User: The target is the Acinetobacter pyocin activator protein PrtN: MLTDLTTSDYLFLKYRSVHIKLEDVVKEYYPNLNKENMLTRARQQRFPFTCFRIDESQKGAFFVNLHELAEVIDDIYRIQYSIFQNKVQKAIKAS
The starting minibinder is: MLERIMRYLARYYDDEEDRRLMAEGFERVVERVGGFEAIDRYRDSEELLAYARRKLRVGQAAGLSAEAAGMFAARRVIEYARRAQ

Predicted structure:
């Protein structure tokens, strides 16, 4: 079946993994977040995606699932697009 | 289960007014859209709580007010619970 690439497909091309190190996700999408604050946010489950460790030690890296990350990105886009469209409709009517 | 979700989500706001507005938004969607039974009967309560948390955090990241973030989370939770039926 021939289909357009999904967000997950593009993320896989970028990260080449189904489970991505949290550090790599943060470097891309949260460029101002330092490592200490990243780890605190991950431990507190404050990211919009699941952060988990394979090695349960305090030194183990956190990982993010590719498909969940794709869903989060798509959801944020849809919400922001709806906000944008409402503003455009109001501007058209006011003109 | 509904009250458990709203209580859990409240921890993701420091401001008491935001906690109240988030809970009101969540509850209003459930009242207007339905889905209480799907939520209440969901077998894996920890899974549903984690899903609700993630959707609240999505709404927050997207810049929604506390009330709107609660509404968004509720819509996604209802959809999720019904799909598992």
How does it sit?

Reply: Every structure and binding effect here is a computed estimate, not a measurement. The binder's helices 4 and 5 cover a target loop, Gln45 to Phe49, and a target helix, Glu68 to Gln80. Binder Arg54, Lys55 and Arg76 form salt bridges to that helix's acidic residues, while Val58, Ala62, Leu64 and Phe72 meet its hydrophobic ones. This design is the first template.

User: Would Ala50Ser + Arg54Tyr + Met71Asn in the binder tighten or loosen the grip? Arg54, in helix 4, touches target Phe49 and pairs with Glu68; the others have no steady contact.

Reply: Tighten it greatly, by prediction, making this mutant the template. Tyr54 hydrogen-bonds to target Gln45 and lies against Phe49 and Thr50, while binder Asp15 and Asp18 gain salt bridges to target Arg46. The ring may suit this loop, though no replacement is isolated.

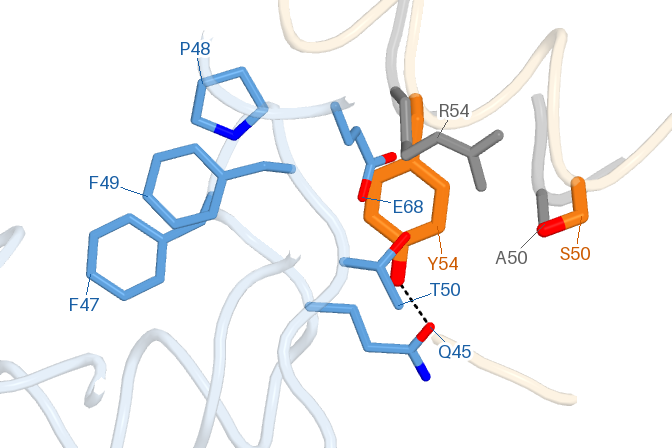
Arg54Tyr and Ala50Ser near target Gln45, Phe49 and Thr50, with old side chains gray, new ones orange and target residues blue. In every panel, a dashed line is a polar contact in that particular model; the description keeps to bonds found in a majority of the models.

User: What's the binding outcome of Asp18Ser? That helix 2 aspartate pairs with target Arg46.

Reply: A large predicted reduction, with no reliable placement of the binder. Serine lacks the charge that complements the arginine, which may contribute.

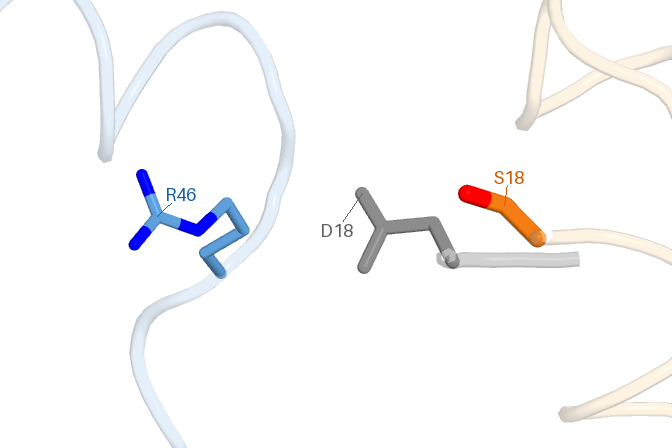
Asp18Ser beside target Arg46.

User: Does binding get worse or better with Leu64Val, where a loop leucine rests on target Ile79?

Reply: Much worse, the prediction says. Valine touches target Ile83 instead, and binder Asp15 loses its salt bridge. The shorter, branched side chain probably covers Ile79 poorly.

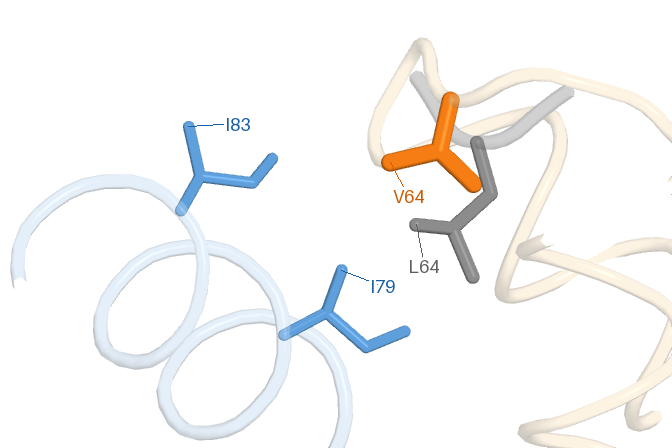
Leu64Val with target Ile79 and Ile83.

User: Assume Tyr12Phe + Tyr13Trp + Phe72Tyr. Tyr12 grazes target Gln44 and Gln45, Tyr13 leans on Gln45, and Phe72 on Asp75 and Ile79. Is binding predicted to drop?

Reply: Yes, sharply. Phe12 meets target Gln44, Trp13 meets Arg46, and Tyr72 hydrogen-bonds to Asp75. However, binder Asp15 loses its salt bridge and Arg57 its bond to the target's Gln45 backbone, losses that may outweigh the gains.

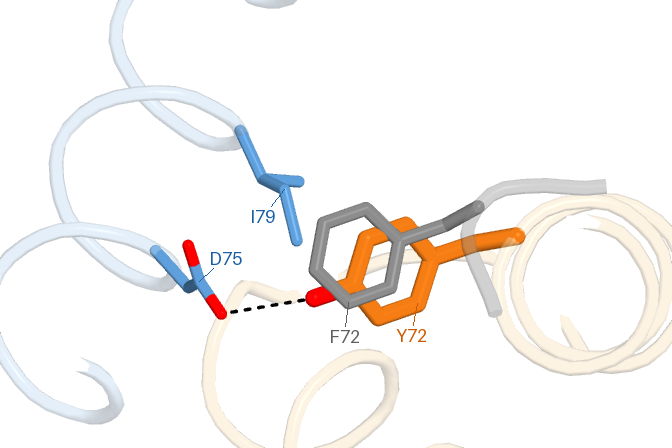
Phe72Tyr with target Asp75 and Ile79.

User: Would Phe72His alone, changing that helix 5 ring against target Asp75 and Ile79, tighten or loosen the grip?

Reply: Tighten it, in the model, so this becomes the template. His72 keeps only target Ile79, while binder Arg57 gains target Phe47 and Val58 gains Asp75. Those shifts may help. Binder Asp18 loses its salt bridge, so that bridge alone cannot explain the Asp18Ser result.

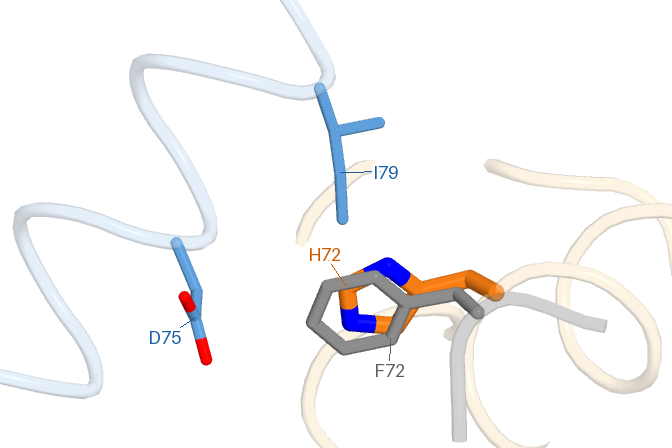
Phe72His beside target Asp75 and Ile79.

User: What comes of Tyr13Phe + Ala62Leu + Arg76Ile? Tyr13 brushes target Gln44 and Gln45, Ala62 touches Ile79 and bonds to Gln80 through its backbone, and Arg76 pairs with Glu71 and Asp75.

Reply: A steep predicted reduction, with no dependable binding position. Crowding at 62 and the lost charge at 76 are both plausible causes.

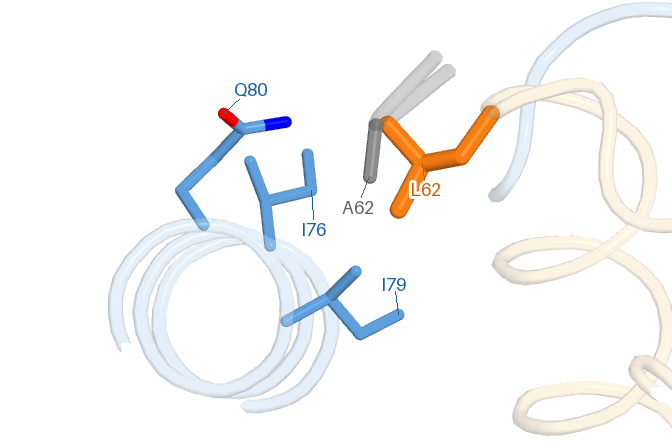
Ala62Leu near target Ile76, Ile79 and Gln80.

User: Is binding worse or better with Glu24Arg + His72Phe + Arg75Glu? His72 touches target Ile79; the other two make no lasting contact.

Reply: Better, by prediction, and this is the new template. Phe72 again spans target Asp75 and Ile79, and binder Asp18 regains Arg46 as its partner. Arg24 and Glu75 stay off the target. Since histidine previously beat phenylalanine, the charge swaps may help indirectly, but the contacts don't settle it.

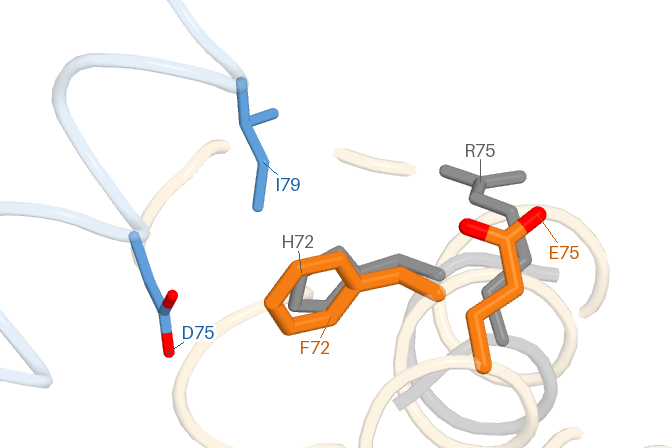
His72Phe and Arg75Glu, with target Asp75 and Ile79.

User: Suppose Asp15Leu + Val58Ile + Phe72Leu. Asp15 pairs with target Arg46, Val58 sits against Pro48 and Val72, and Phe72 against Asp75 and Ile79. Is a drop predicted?

Reply: Yes, a large one, and the complex becomes uncertain. Losing a charge while reshaping the hydrophobic center may be too disruptive.

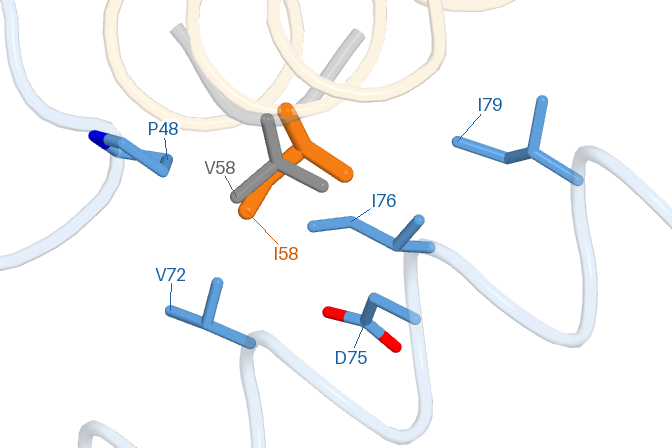
Val58Ile among target Pro48, Val72 and Ile76.

User: Would Asp15Gln + Tyr54Thr + Arg57Leu tighten or loosen the grip? Asp15 pairs with target Arg46, Tyr54 bonds to Gln45 and covers Phe49 and Thr50, and Arg57 bonds to the Gln45 backbone and touches Arg46 and Pro48.

Reply: Loosen it, the model suggests. Gln15 lets go, Thr54 only skims the surface, and Leu57 keeps its packing without the hydrogen bond. The target loop probably misses those polar partners.

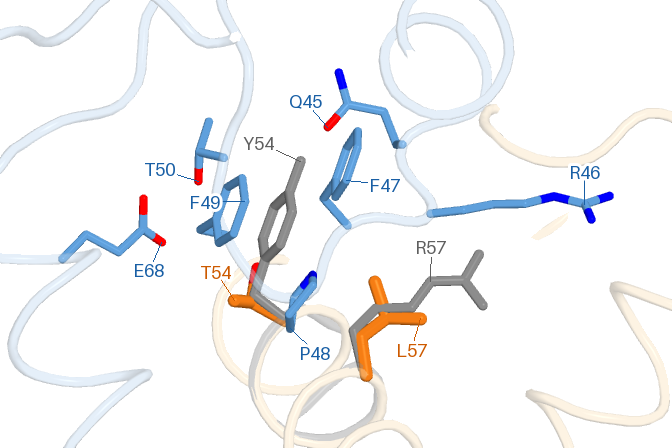
Arg57Leu and Tyr54Thr along the target loop from Gln45 to Thr50.

User: What's the outcome of Tyr51Phe + Tyr54Arg + Arg76Met? Tyr51 hydrogen-bonds to target Glu71, Tyr54 holds Gln45, Phe49 and Thr50, and Arg76 pairs with Glu71 and Asp75.

Reply: A large computed reduction, with no trustworthy arrangement. Neither phenylalanine nor methionine can hydrogen-bond well to the target's carboxylates, which plausibly adds to losing the ring at 54.

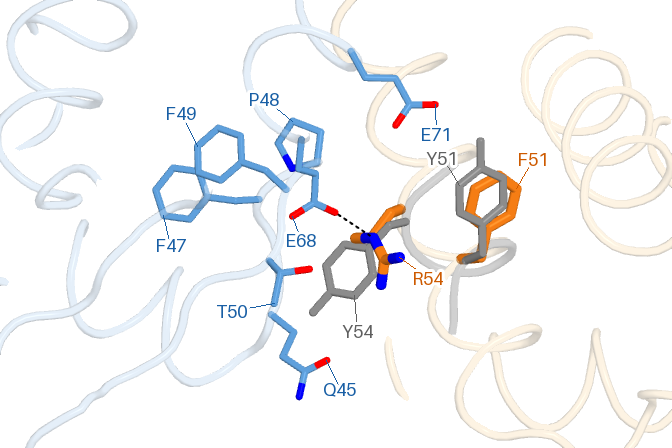
Tyr54Arg and Tyr51Phe near target Gln45, Phe49, Glu68 and Glu71.

User: Does Arg53Lys + Tyr54Phe + Ala61Glu make binding worse or better? Arg53 grazes target Gln45, Tyr54 bonds to it and covers Phe49 and Thr50, and Ala61 touches Pro48.

Reply: Worse, as modelled. Lys53 bonds to target Gln45, Glu61 to Tyr30 and Arg41, and Phe54 still covers the loop. But the hydroxyl's bond goes, and binder Tyr12 and Asp18 lose their hold, apparently costing more than the additions repay.

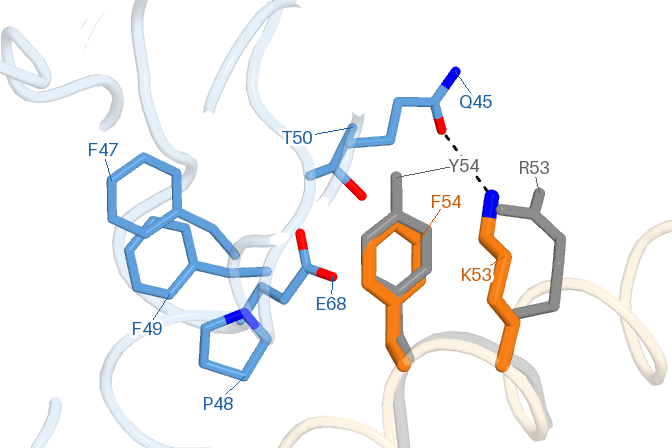
Tyr54Phe and Arg53Lys near target Gln45, Pro48, Phe49 and Thr50.

User: Assume Tyr13Phe + Leu64Met + Arg76Tyr. These positions meet target Gln45, Ile79, and the Glu71 and Asp75 pair, respectively. Is binding predicted to fall?

Reply: Yes, heavily, and no convincing complex emerges. Tyrosine cannot supply the positive charge at 76, though the other replacements may share the blame.

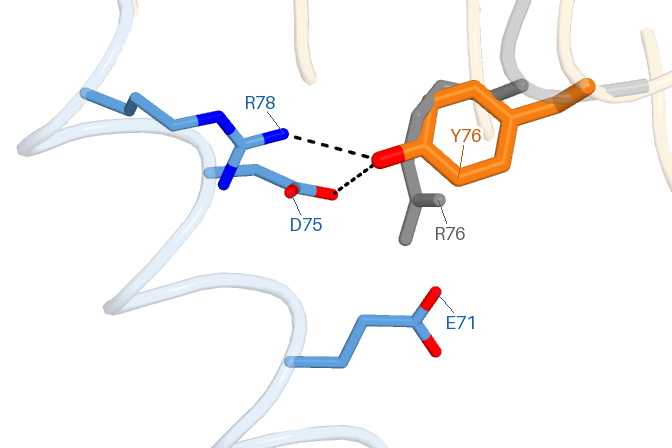
Arg76Tyr near target Glu71, Asp75 and Arg78.

User: Would Tyr51Asn + Tyr54Val + Lys55Glu tighten or loosen the grip? These helix 4 residues hold target Glu71, the Gln45 loop, and Glu71 with Asp75, respectively.

Reply: Loosen it greatly, by prediction, leaving the binder's position unresolved. Glu55 would face like charges, and both tyrosine replacements shorten the reach.

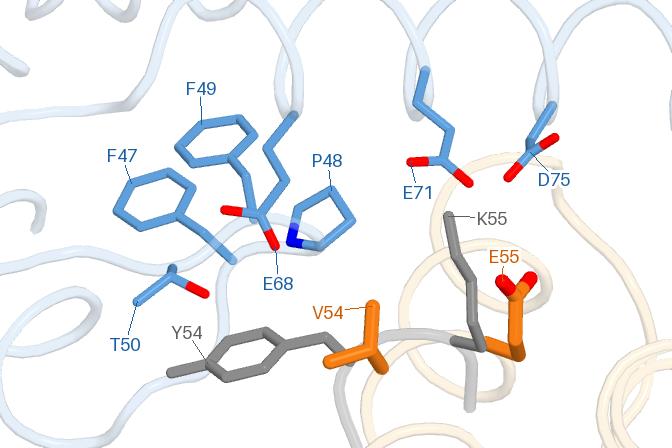
Tyr54Val and Lys55Glu near target Phe49, Thr50, Glu71 and Asp75.

User: What results from Tyr13Gln + Lys55Asn + Arg57Leu? Tyr13 touches target Gln45, Lys55 pairs with Glu71 and Asp75, and Arg57 holds the Gln45 backbone, Arg46 and Pro48.

Reply: A major predicted reduction. Gln13 shifts to target Arg46, Asn55 disengages, and both Leu57 and Tyr54 lack the template's bonds to Gln45. Weakening the loop and acidic patch together probably compounds the damage.

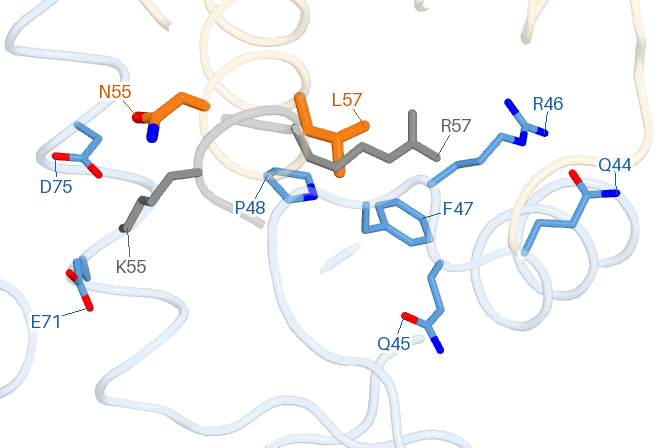
Arg57Leu and Lys55Asn with target Gln45, Arg46, Glu71 and Asp75.

User: Is binding worse or better with Tyr51Phe + Tyr54Arg + Arg76Gln? Again, Tyr51 bonds to target Glu71, Tyr54 to Gln45, and Arg76 to Glu71 and Asp75.

Reply: Worse, in the prediction. Arg54 pairs with target Glu68, but Phe51 and Gln76 make no stable contact. The fall is milder than with Met76, perhaps because polar glutamine better tolerates acidic neighbors.

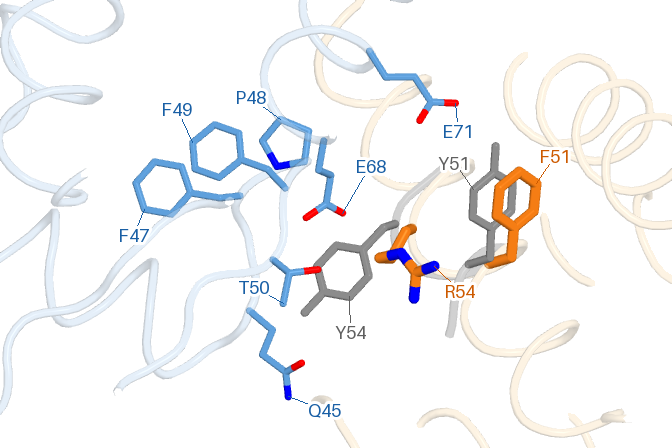
Tyr54Arg and Tyr51Phe with target Phe49, Glu68 and Glu71.

User: Suppose Tyr54Arg + Val58Ala + Tyr80Leu. Tyr54 holds target Gln45, Phe49 and Thr50, Val58 meets Pro48 and Val72, and Tyr80 has no steady partner. Is a drop predicted?

Reply: Yes, a severe one. Arg54 pairs with target Glu71 and Ala58 touches Asp75, while binder Arg76 loses its salt bridges. The hydrophobic center is probably left underfilled.

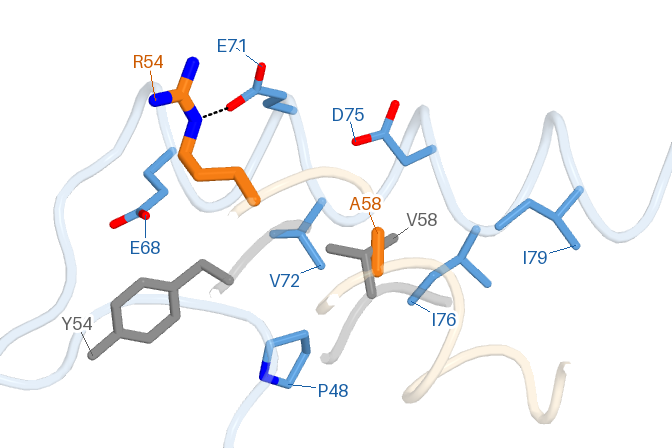
Tyr54Arg and Val58Ala near target Pro48, Glu68, Glu71 and Val72.

User: Would Arg53Lys + Ala61Asn + Ala62Ser tighten or loosen the grip? Arg53 brushes target Gln45, Ala61 touches Pro48, and Ala62 meets Ile79 and Gln80.

Reply: Loosen it, the model indicates. Lys53 and Ser62 keep the old contacts, Asn61 only grazes the loop, and binder Tyr12 and Arg57 lose their bonds to target Gln45. Polar groups may sit poorly against proline and isoleucine.

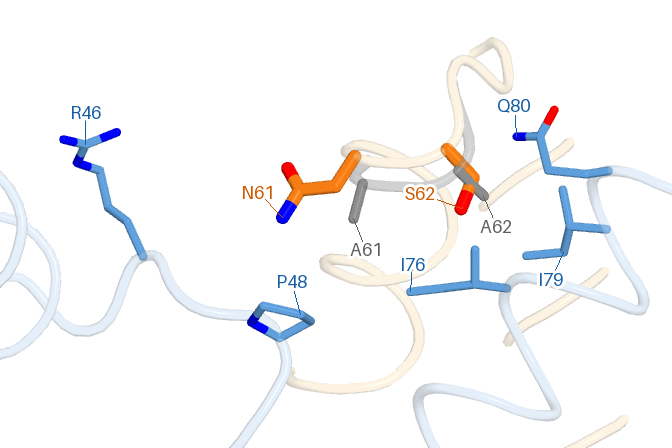
Ala62Ser and Ala61Asn near target Pro48, Ile79 and Gln80.

User: What's the outcome of Ala62Arg alone, where helix 4 touches target Ile79 and bonds through its backbone to Gln80?

Reply: A large predicted reduction, with no credible docking. A long, charged side chain probably cannot fit where the backbone approaches so closely.

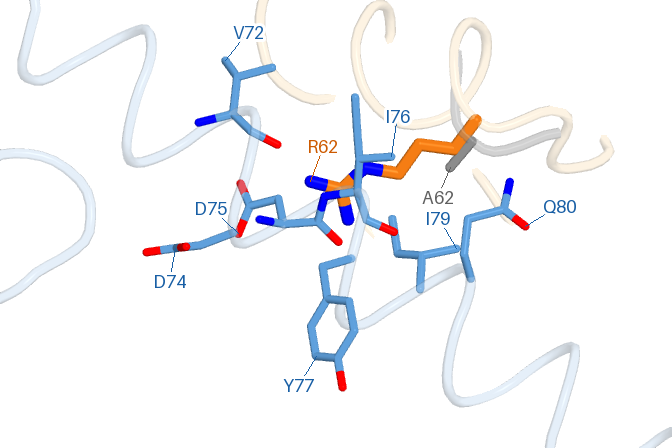
Ala62Arg laid onto the template's pose, near target Ile76, Ile79 and Gln80.

User: Does binding get worse or better with Arg57Leu alone? Arg57 bonds to the target's Gln45 backbone and lies along Arg46 and Pro48.

Reply: Worse, as computed. Leucine keeps the packing but cannot make that bond. Binder Arg53 takes it over, evidently without fully compensating, and Tyr12 loses its own bond to target Gln45.

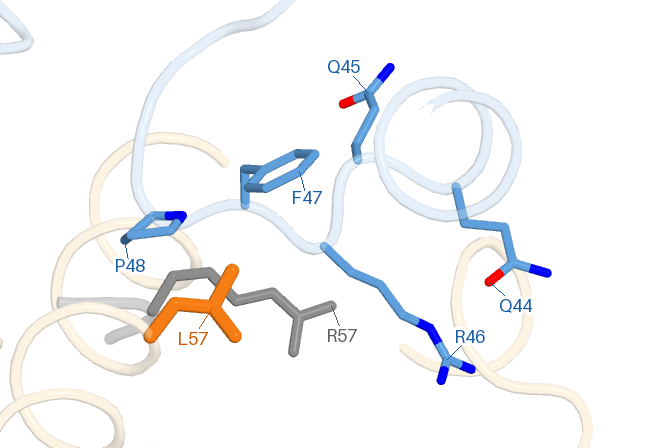
Arg57Leu beside target Gln45, Arg46 and Pro48.

User: Which design is best overall, and what does this target want?

Reply: The best carries Glu24Arg + Ala50Ser + Arg54Tyr + Met71Asn + Arg75Glu and is predicted to bind far better than the start: MLERIMRYLARYYDDEEDRRLMARGFERVVERVGGFEAIDRYRDSEELLSYARYKLRVGQAAGLSAEAAGNFAAERVIEYARRAQ

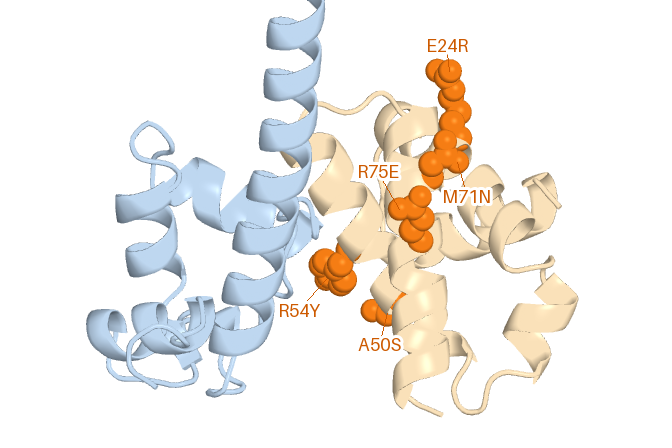
The whole final complex, target pale blue and binder pale orange, with side chains that differ from the start as orange spheres.

At the target loop, the predictions favor binder Tyr54 for its ring and hydroxyl, Arg57 for its bond to the target backbone, and Asp15 and Asp18 opposite target Arg46. Facing target Glu71 and Asp75, they favor positive Lys55 and Arg76 and a donor at Tyr51. Along the hydrophobic surface from target Pro48 to Ile79, they favor binder Val58, small Ala61 and Ala62, Leu64, and phenylalanine or histidine at 72.

Single replacements argue against Ser18, Leu57, Arg62 and Val64; the other preferences rest mostly on combined changes. The predictions discourage stripping charge opposite the acidic patch, adding bulk at 62, and gaining new contacts at the expense of those around target Gln45 and Arg46.